# Mutations in a nanobody modelled against CcmA

An exposed phenylalanine, set in a β-strand near a histidine and several acidic side chains, marks the site considered here on the cell shape determination protein CcmA from Candidatus Glassbacteria. All structures and binding outcomes below were computed, and none was measured.

Target sequence: MFNKKHRIVIDSINSVLGESTHLDGKLVFAGTMRIDGKVDGEIFSEKKSGVLNTLIIGEKASISGDIHADTVINSGQICGNIFAASRVAINDPGSLIGDVETAELTVEEGVIFNGKCIMLRQ

Starting nanobody: QVQLQESGGGLVQAGGSLRLSCAGSGRTSSVSNMAWFRQAPGKEREFVSSIALEGGFEVYRDSVKGRFTIARDNAANAVYLQMNSLKPEDTAVYYCAARKSRGTDYYWGQGTQVTVSS

Backbone model:
Amino acid sequence: MFNKKHRIVIDSINSVLGESTHLDGKLVFAGTMRIDGKVDGEIFSEKKSGVLNTLIIGEKASISGDIHADTVINSGQICGNIFAASRVAINDPGSLIGDVETAELTVEEGVIFNGKCIMLRQ
Amino acid sequence: QVQLQESGGGLVQAGGSLRLSCAGSGRTSSVSNMAWFRQAPGKEREFVSSIALEGGFEVYRDSVKGRFTIARDNAANAVYLQMNSLKPEDTAVYYCAARKSRGTDYYWGQGTQVTVSS
């Protein structure tokens, strides 16, 4: 009965892990999340109907651990594996040391990507 | 450290269904991702589907989307692959695989044969 066109509700959760934050452990998110701080652990996105999980990693961020999402947009330092159903982008000045499993990978010139890529498309 | 045993393979006619199972044992507490790969004769092993053990995030190869469904049972240390609308090109040995957090390689099962006849 409830129709999304008739309510004022944000369908995705916008979350920010700020520059001064250091997380040691597991992070579970849904919707779009931006990380500007330090994560030492695993990042999982929660499966919810109709929600695309996007992780945006800022230039000052560092992540040591694996990432599971629909889309990962990386401008920071990642040491770990990325499992992204739709897309991974590694943008300057970002770096990735680890493997990527994704349908689409975009890597800007001059960034560091050291790992294997398994393409999910075809 | 991690042992994986697949089951559920067999011979099926095109359009049919099979359900593969993979049971994990050993040191499984740090396993963060489980997957199915397949290898047809004379071809490279290819990714089929994966599931994150936290959050349940599922990934599928494009050619199997809508036909295959991966599921997990964390209490049983198991992962399943429901394969519907099977085609002859799905014929392959299917391997269960597990990756520990930050792991550089998958642990592999022995494989189970799936044969889809016309």
């Amino acid at each position: 009965m409830f129709n999304k066109k008739h309510r004022i509700v944000i369908d995705s959760i916008n979350s920010v892990l700020g520059e001064s934050t250091h997380l040691d452990g597991k992070l579970v998110f849904a919707g779009t999340m931006r990380i500007d701080g330090k994560v030492d652990g695993e990042i999982f996105s929660e499966k919810k109907s109709g929600v695309l999980n996007t992780l945006i990693i800022g230039e000052k961020a560092s992540i040591s651990g694996d990432i599971h999402a629909d889309t990962v947009i990386n401008s920071g330092q990642i040491c770990g594996n990325i499992f992204a159903a739709s897309r991974v982008a590694i943008n300057d000045p970002g770096s990735l040391i680890g493997d990527v499993e994704t349908a689409e990978l975009t890597v800007e010139e001059g960034v560091i990507f050291n790992g294997k890529c398994i393409m999910l498309r075809q | 450290q991690v042992q994986l045993q697949e089951s559920g393979g067999g011979l099926v006619q095109a359009g049919g269904s099979l359900r593969l199972s993979c049971a994990g044992s050993g040191r499984t507490s740090s396993v963060s991702n489980m997957a199915w790969f397949r290898q047809a004769p004379g071809k490279e092993r290819e990714f089929v589907s994966s599931i994150a053990l936290e959050g349940g995030f599922e990934v599928y190869r494009d050619s199997v989307k809508g036909r295959f469904t991966i599921a997990r049972d964390n209490a049983a240390n198991a992962v399943y692959l429901q394969m519907n609308s099977l085609k002859p090109e799905d014929t392959a040995v299917y391997y269960c695989a597990a990756r520990k957090s930050r792991g550089t390689d998958y642990y592999w099962g022995q494989g189970t044969q799936v044969t889809v006849s016309s």

Residues are numbered sequentially along each chain, without an antibody numbering scheme. Every mutation was made in the nanobody, on the best design so far (the parent).

## Design 1: A52V and R102N

In CDR2, A52 rested against target F44 and H68. In CDR3, R102 formed a salt bridge with target D40 and contacted S64, G65 and D66. Predicted binding was much weaker, and the parent was kept. No reliable binding mode emerged, so crowding by valine could not be distinguished from loss of the arginine.

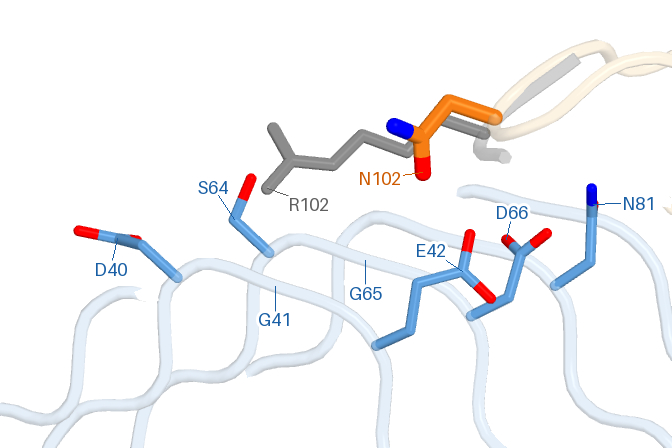
R102N, with the old side chain gray, the new one orange, and target residues including D40, S64 and D66 blue. In every panel, a dashed line is a polar contact in that particular model; the description keeps to bonds found in a majority of the models.

## Design 2: N33Q

N33, in CDR1, hydrogen-bonded to target H68 and lay against F83. Predicted binding was essentially unchanged, and the mutation was not retained. The longer amide touched both rings but lost the hydrogen bond, while binder R99 came near the like charge of target K116.

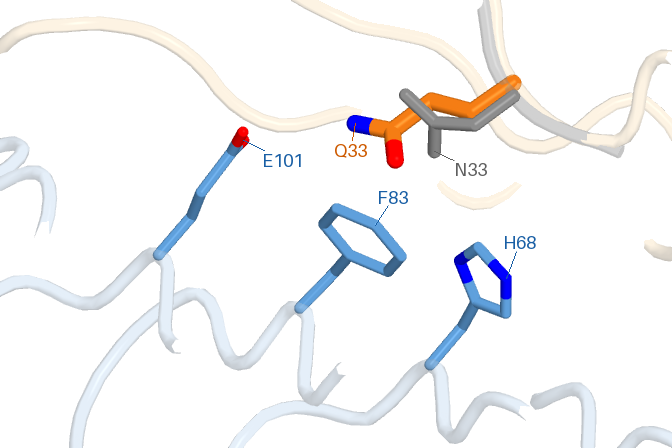
N33Q with target H68, F83 and E101.

## Design 3: G55M and R102L

G55, in CDR2, shared a backbone hydrogen bond with target K47, and R102 bound target D40 and the S64–D66 stretch. The calculation strongly disfavored the pair, which was dropped. The nanobody could not be placed with confidence. Methionine may have restricted the loop, or leucine may have suited the polar patch poorly.

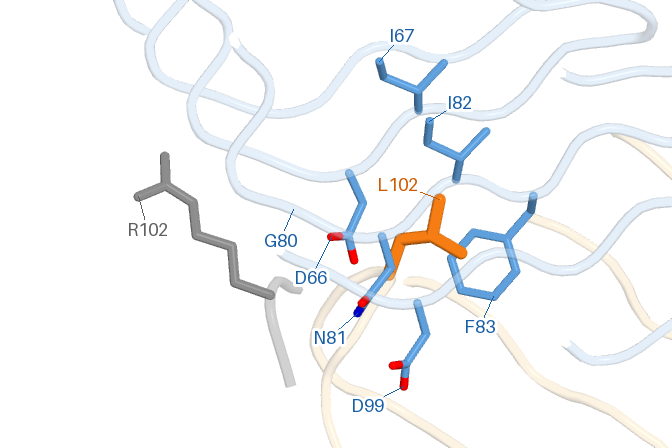
R102L laid onto the earlier design's pose, with target residues including D66, G80 and N81.

## Design 4: N33Y and R99V

N33 and CDR3 residue R99 both touched target F83, with N33 also bonding to H68 and R99 pairing with target D99. This design was expected to be a far weaker binder and was discarded. Its position on the target was uncertain. Either the bulky tyrosine or the lost charge could have been responsible.

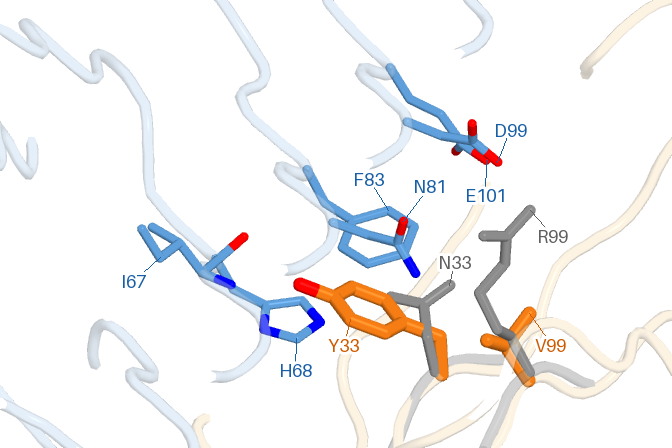
N33Y and R99V laid onto the earlier design's pose, with target residues including H68, F83 and D99.

## Design 5: S101K and D105Y

Within CDR3, S101 hydrogen-bonded to target E42, whereas D105 had no persistent partner. The predicted effect was positive, and this design became the parent. K101 only grazed target D66, Y105 made no lasting contact, and binder A52 and F57 lost their packing with target F44 and A85, respectively. The contacts did not explain the gain, although a more positive loop may have complemented the acidic surface.

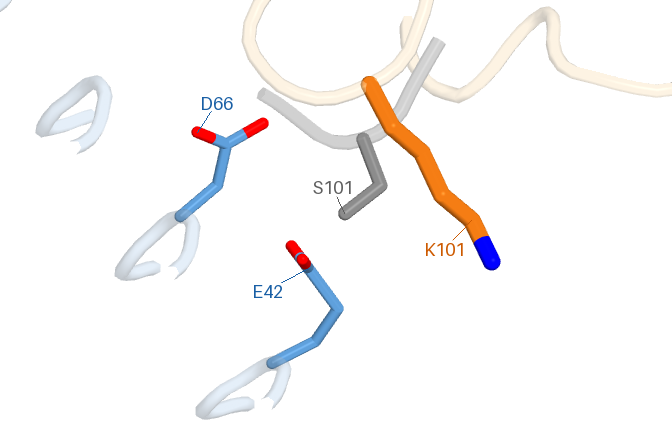
S101K with target E42 and D66.

## Design 6: K100G

K100, also in CDR3, made no consistent contact with the target. Glycine here was predicted to destabilize the complex and was not kept. It scarcely reached target D66, and binder R102 lost its bonds to target D40 and the S64 backbone. Added flexibility or reduced positive charge may have unsettled the loop.

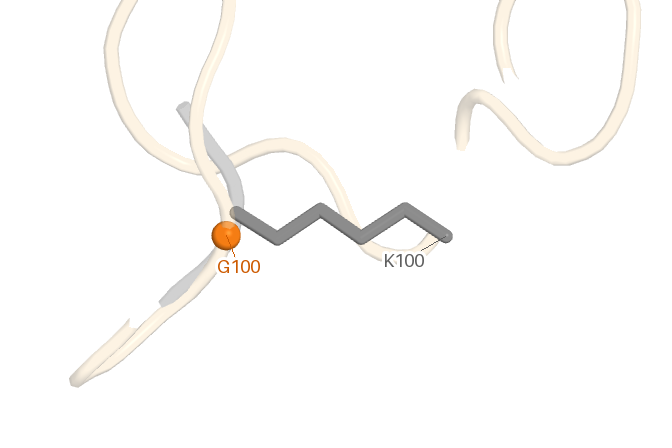
K100G, with no target residue close enough to be drawn.

## Design 7: N33Q

N33 still bonded to target H68 and touched F83 when glutamine was tried in the new parent. Predicted binding was much weaker, so asparagine stayed. Q33 kept both interactions, and binder F57 regained target A85, leaving the loss unexplained. The contrast with design 2 suggested a dependence on the surrounding sequence.

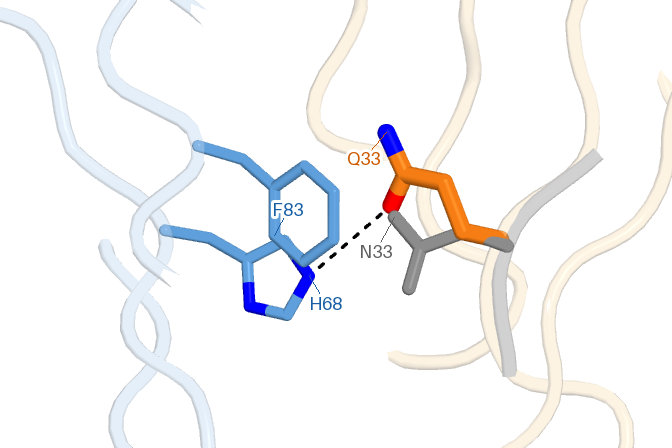
N33Q with target H68 and F83.

## Design 8: E54P

E54, in CDR2, formed a salt bridge with target K26 and leaned on F44. Proline was strongly disfavored by the calculation and was not adopted. No dependable complex was obtained, plausibly because proline removed the charge while constraining the backbone.

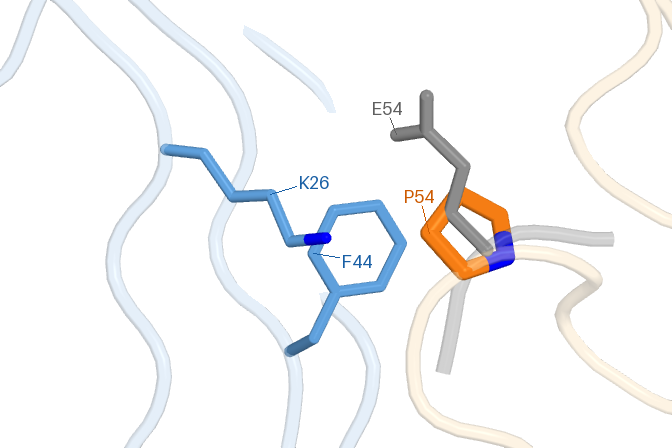
E54P with target K26 and F44.

## Design 9: N33Q and T104S

N33 contacted target H68 and F83, and the backbone of T104, in CDR3, hydrogen-bonded to target K116. The predicted effect was strongly negative, and the parent stood. The binding orientation was unresolved. Since N33Q alone had been very unfavorable in this parent, little could be inferred about T104S.

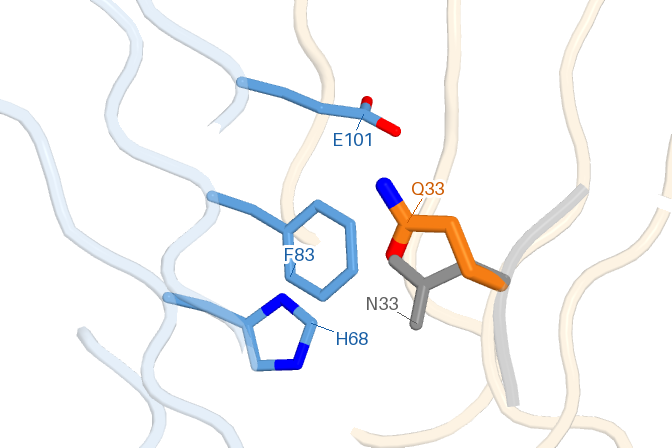
N33Q with target H68, F83 and E101.

## Design 10: G103S

G103, in CDR3, made a backbone hydrogen bond to target N81. Serine was predicted to stabilize the complex and was carried forward. That bond persisted, while binder S50 gained a hydrogen bond to target E101, F57 reached target F83, and T104 met target D99. Binder E58 lost its salt bridge to target K47, and R102 a hydrogen bond to target S64. Serine may have helped indirectly, by limiting loop motion and reseating the nanobody.

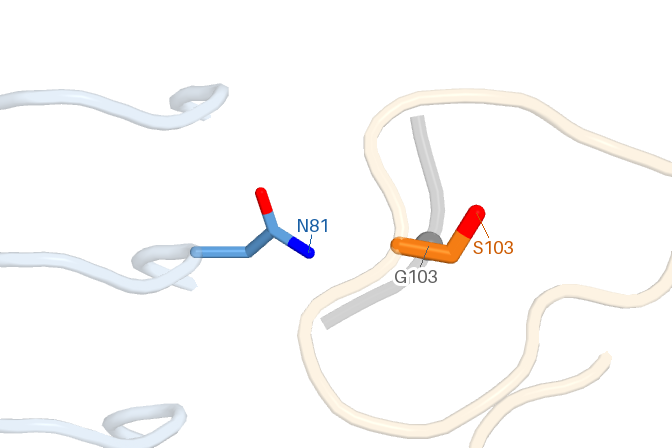
G103S with target N81.

## Design 11: K101P and Y106A

In CDR3, K101 only brushed target E42 and D66, and Y106 hydrogen-bonded to target E101. The calculation favored this pair, which defined the next parent. P101 remained peripheral, and A106 had no steady partner. Binder R99 gained packing with target F83 and a salt bridge to E101, while R102 lost its salt bridges to target D40 and E42. The smaller alanine may have admitted R99, or proline may have shaped the loop, but neither was tested alone.

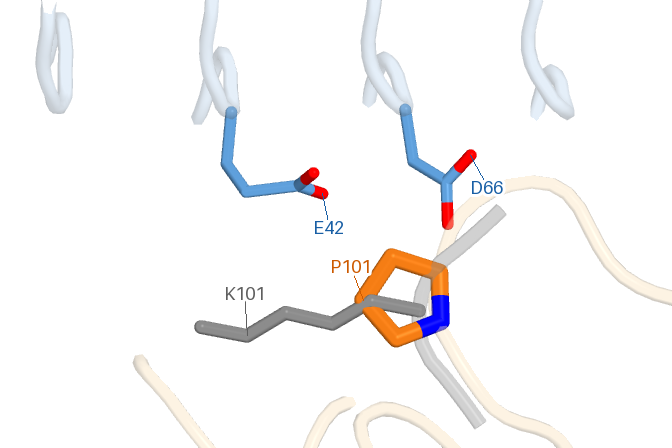
K101P with target E42 and D66.

## Design 12: V59W

V59, in CDR2, lay against target L120. The tryptophan variant was expected to be a much weaker binder and was set aside. W59 reached target H68, F83 and A85 as well as L120, but binder N33 lost its bond to H68, F57 left F83, and F47 left target E101. The large ring apparently displaced well-seated neighbors.

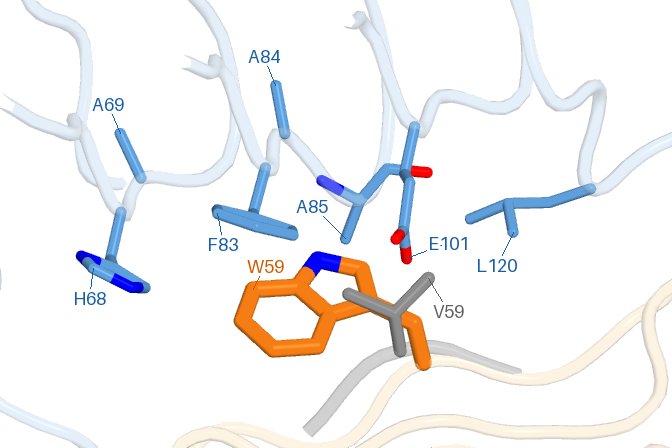
V59W with target residues including H68, F83, A85 and L120.

## Design 13: E54I and R99K

E54 paired with target K26 and touched F44, while R99 lay on target F83 and bridged to D99 and E101. Predicted binding was far weaker, and neither mutation was kept. I54 preserved the packing without the salt bridge. K99 still touched F83 but turned to target D66, perhaps because lysine cannot span acidic groups as arginine can. The cost could not be apportioned between the mutations.

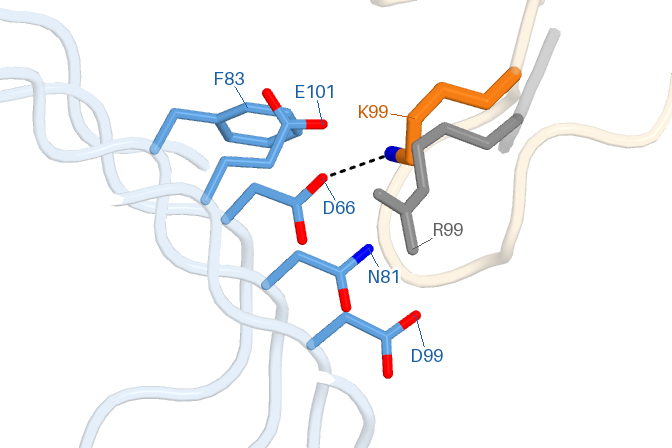
R99K with target residues including D66, F83, D99 and E101.

## Design 14: Y105W

In this parent, Y105 hydrogen-bonded to target E101. The predicted effect of tryptophan was negative, so tyrosine remained. W105 also bonded to E101, and the contacts offered no clear explanation, although the larger ring may have fitted less well.

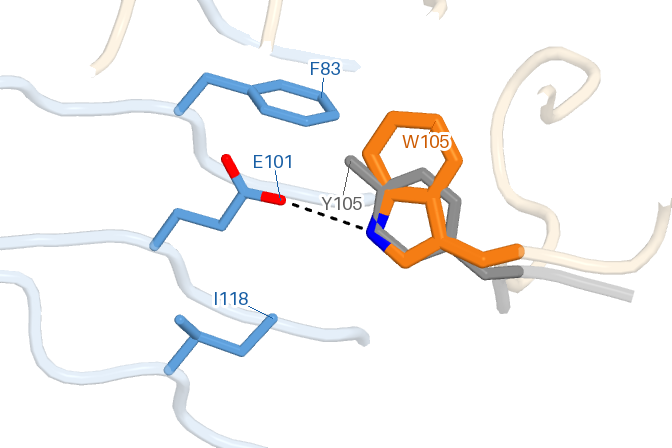
Y105W with target F83, E101 and I118.

## Design 15: P101S and R102Q

P101 lay at the fringe of target E42 and D66. R102 hydrogen-bonded to target S64, touched G65 and G80, and bonded to D66 through its backbone. The calculation showed no clear preference, and the parent was retained. S101 bonded to E42, and Q102 kept all but the S64 interaction. These changes may have offset each other.

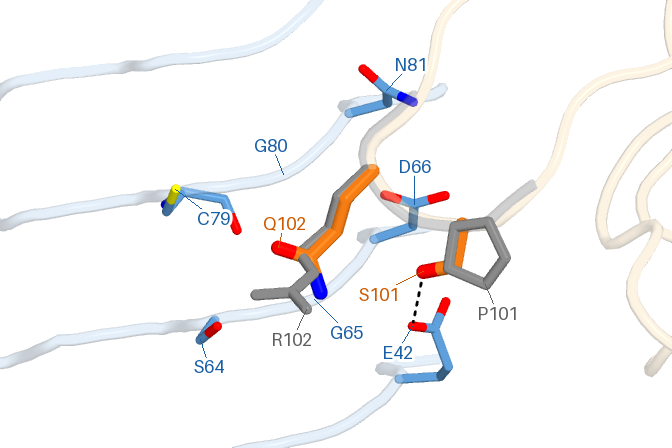
R102Q and P101S with target residues including E42, S64, G65, D66 and G80.

## Design 16: T104N

T104 hydrogen-bonded to target D99. Predicted binding stayed about the same, and threonine was kept. N104 made only marginal contact with D99, suggesting that this bond contributed little.

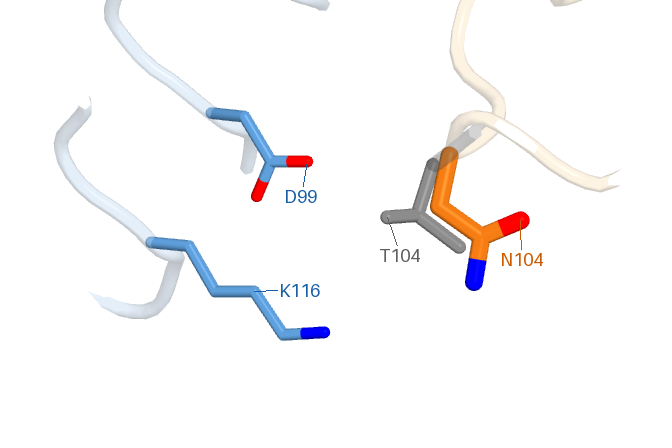
T104N with target D99 and K116.

## The final design and what the target favors

Design 11 was the best overall, with a confidently modelled interface and much stronger predicted binding than the start. It differed from the starting nanobody by S101P, G103S, D105Y and Y106A.

Final nanobody: QVQLQESGGGLVQAGGSLRLSCAGSGRTSSVSNMAWFRQAPGKEREFVSSIALEGGFEVYRDSVKGRFTIARDNAANAVYLQMNSLKPEDTAVYYCAARKPRSTYAYWGQGTQVTVSS

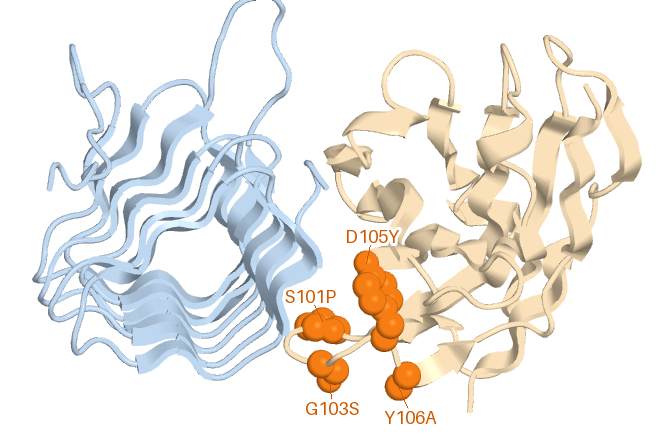
The final complex, with the target pale blue, the binder pale orange, and side chains that differ from the start as orange spheres.

The predictions favored surrounding target F83 with a short amide at binder position 33, also bonding to H68, an aromatic ring at 57, and arginine at 99. That arginine paired with target D99 and E101, and the hydroxyls of binder S50 and Y105 also engaged E101. Glutamate at binder position 54 complemented target K26. Binder F37, F47 and V59 covered the hydrophobic patch at target I118 and L120, beside the salt bridge from binder D62 to target R121.

In CDR3, the calculation preferred serine to glycine at 103 and lysine to glycine at 100, while backbone bonds to target D66 and N81 held the loop. Positions 101, 102 and 104 tolerated some polar substitutions in the final design. The predictions argued against tryptophan at 59 or 105, proline at 54, glutamine at 33 once CDR3 had changed, and replacing E54 and R99 together.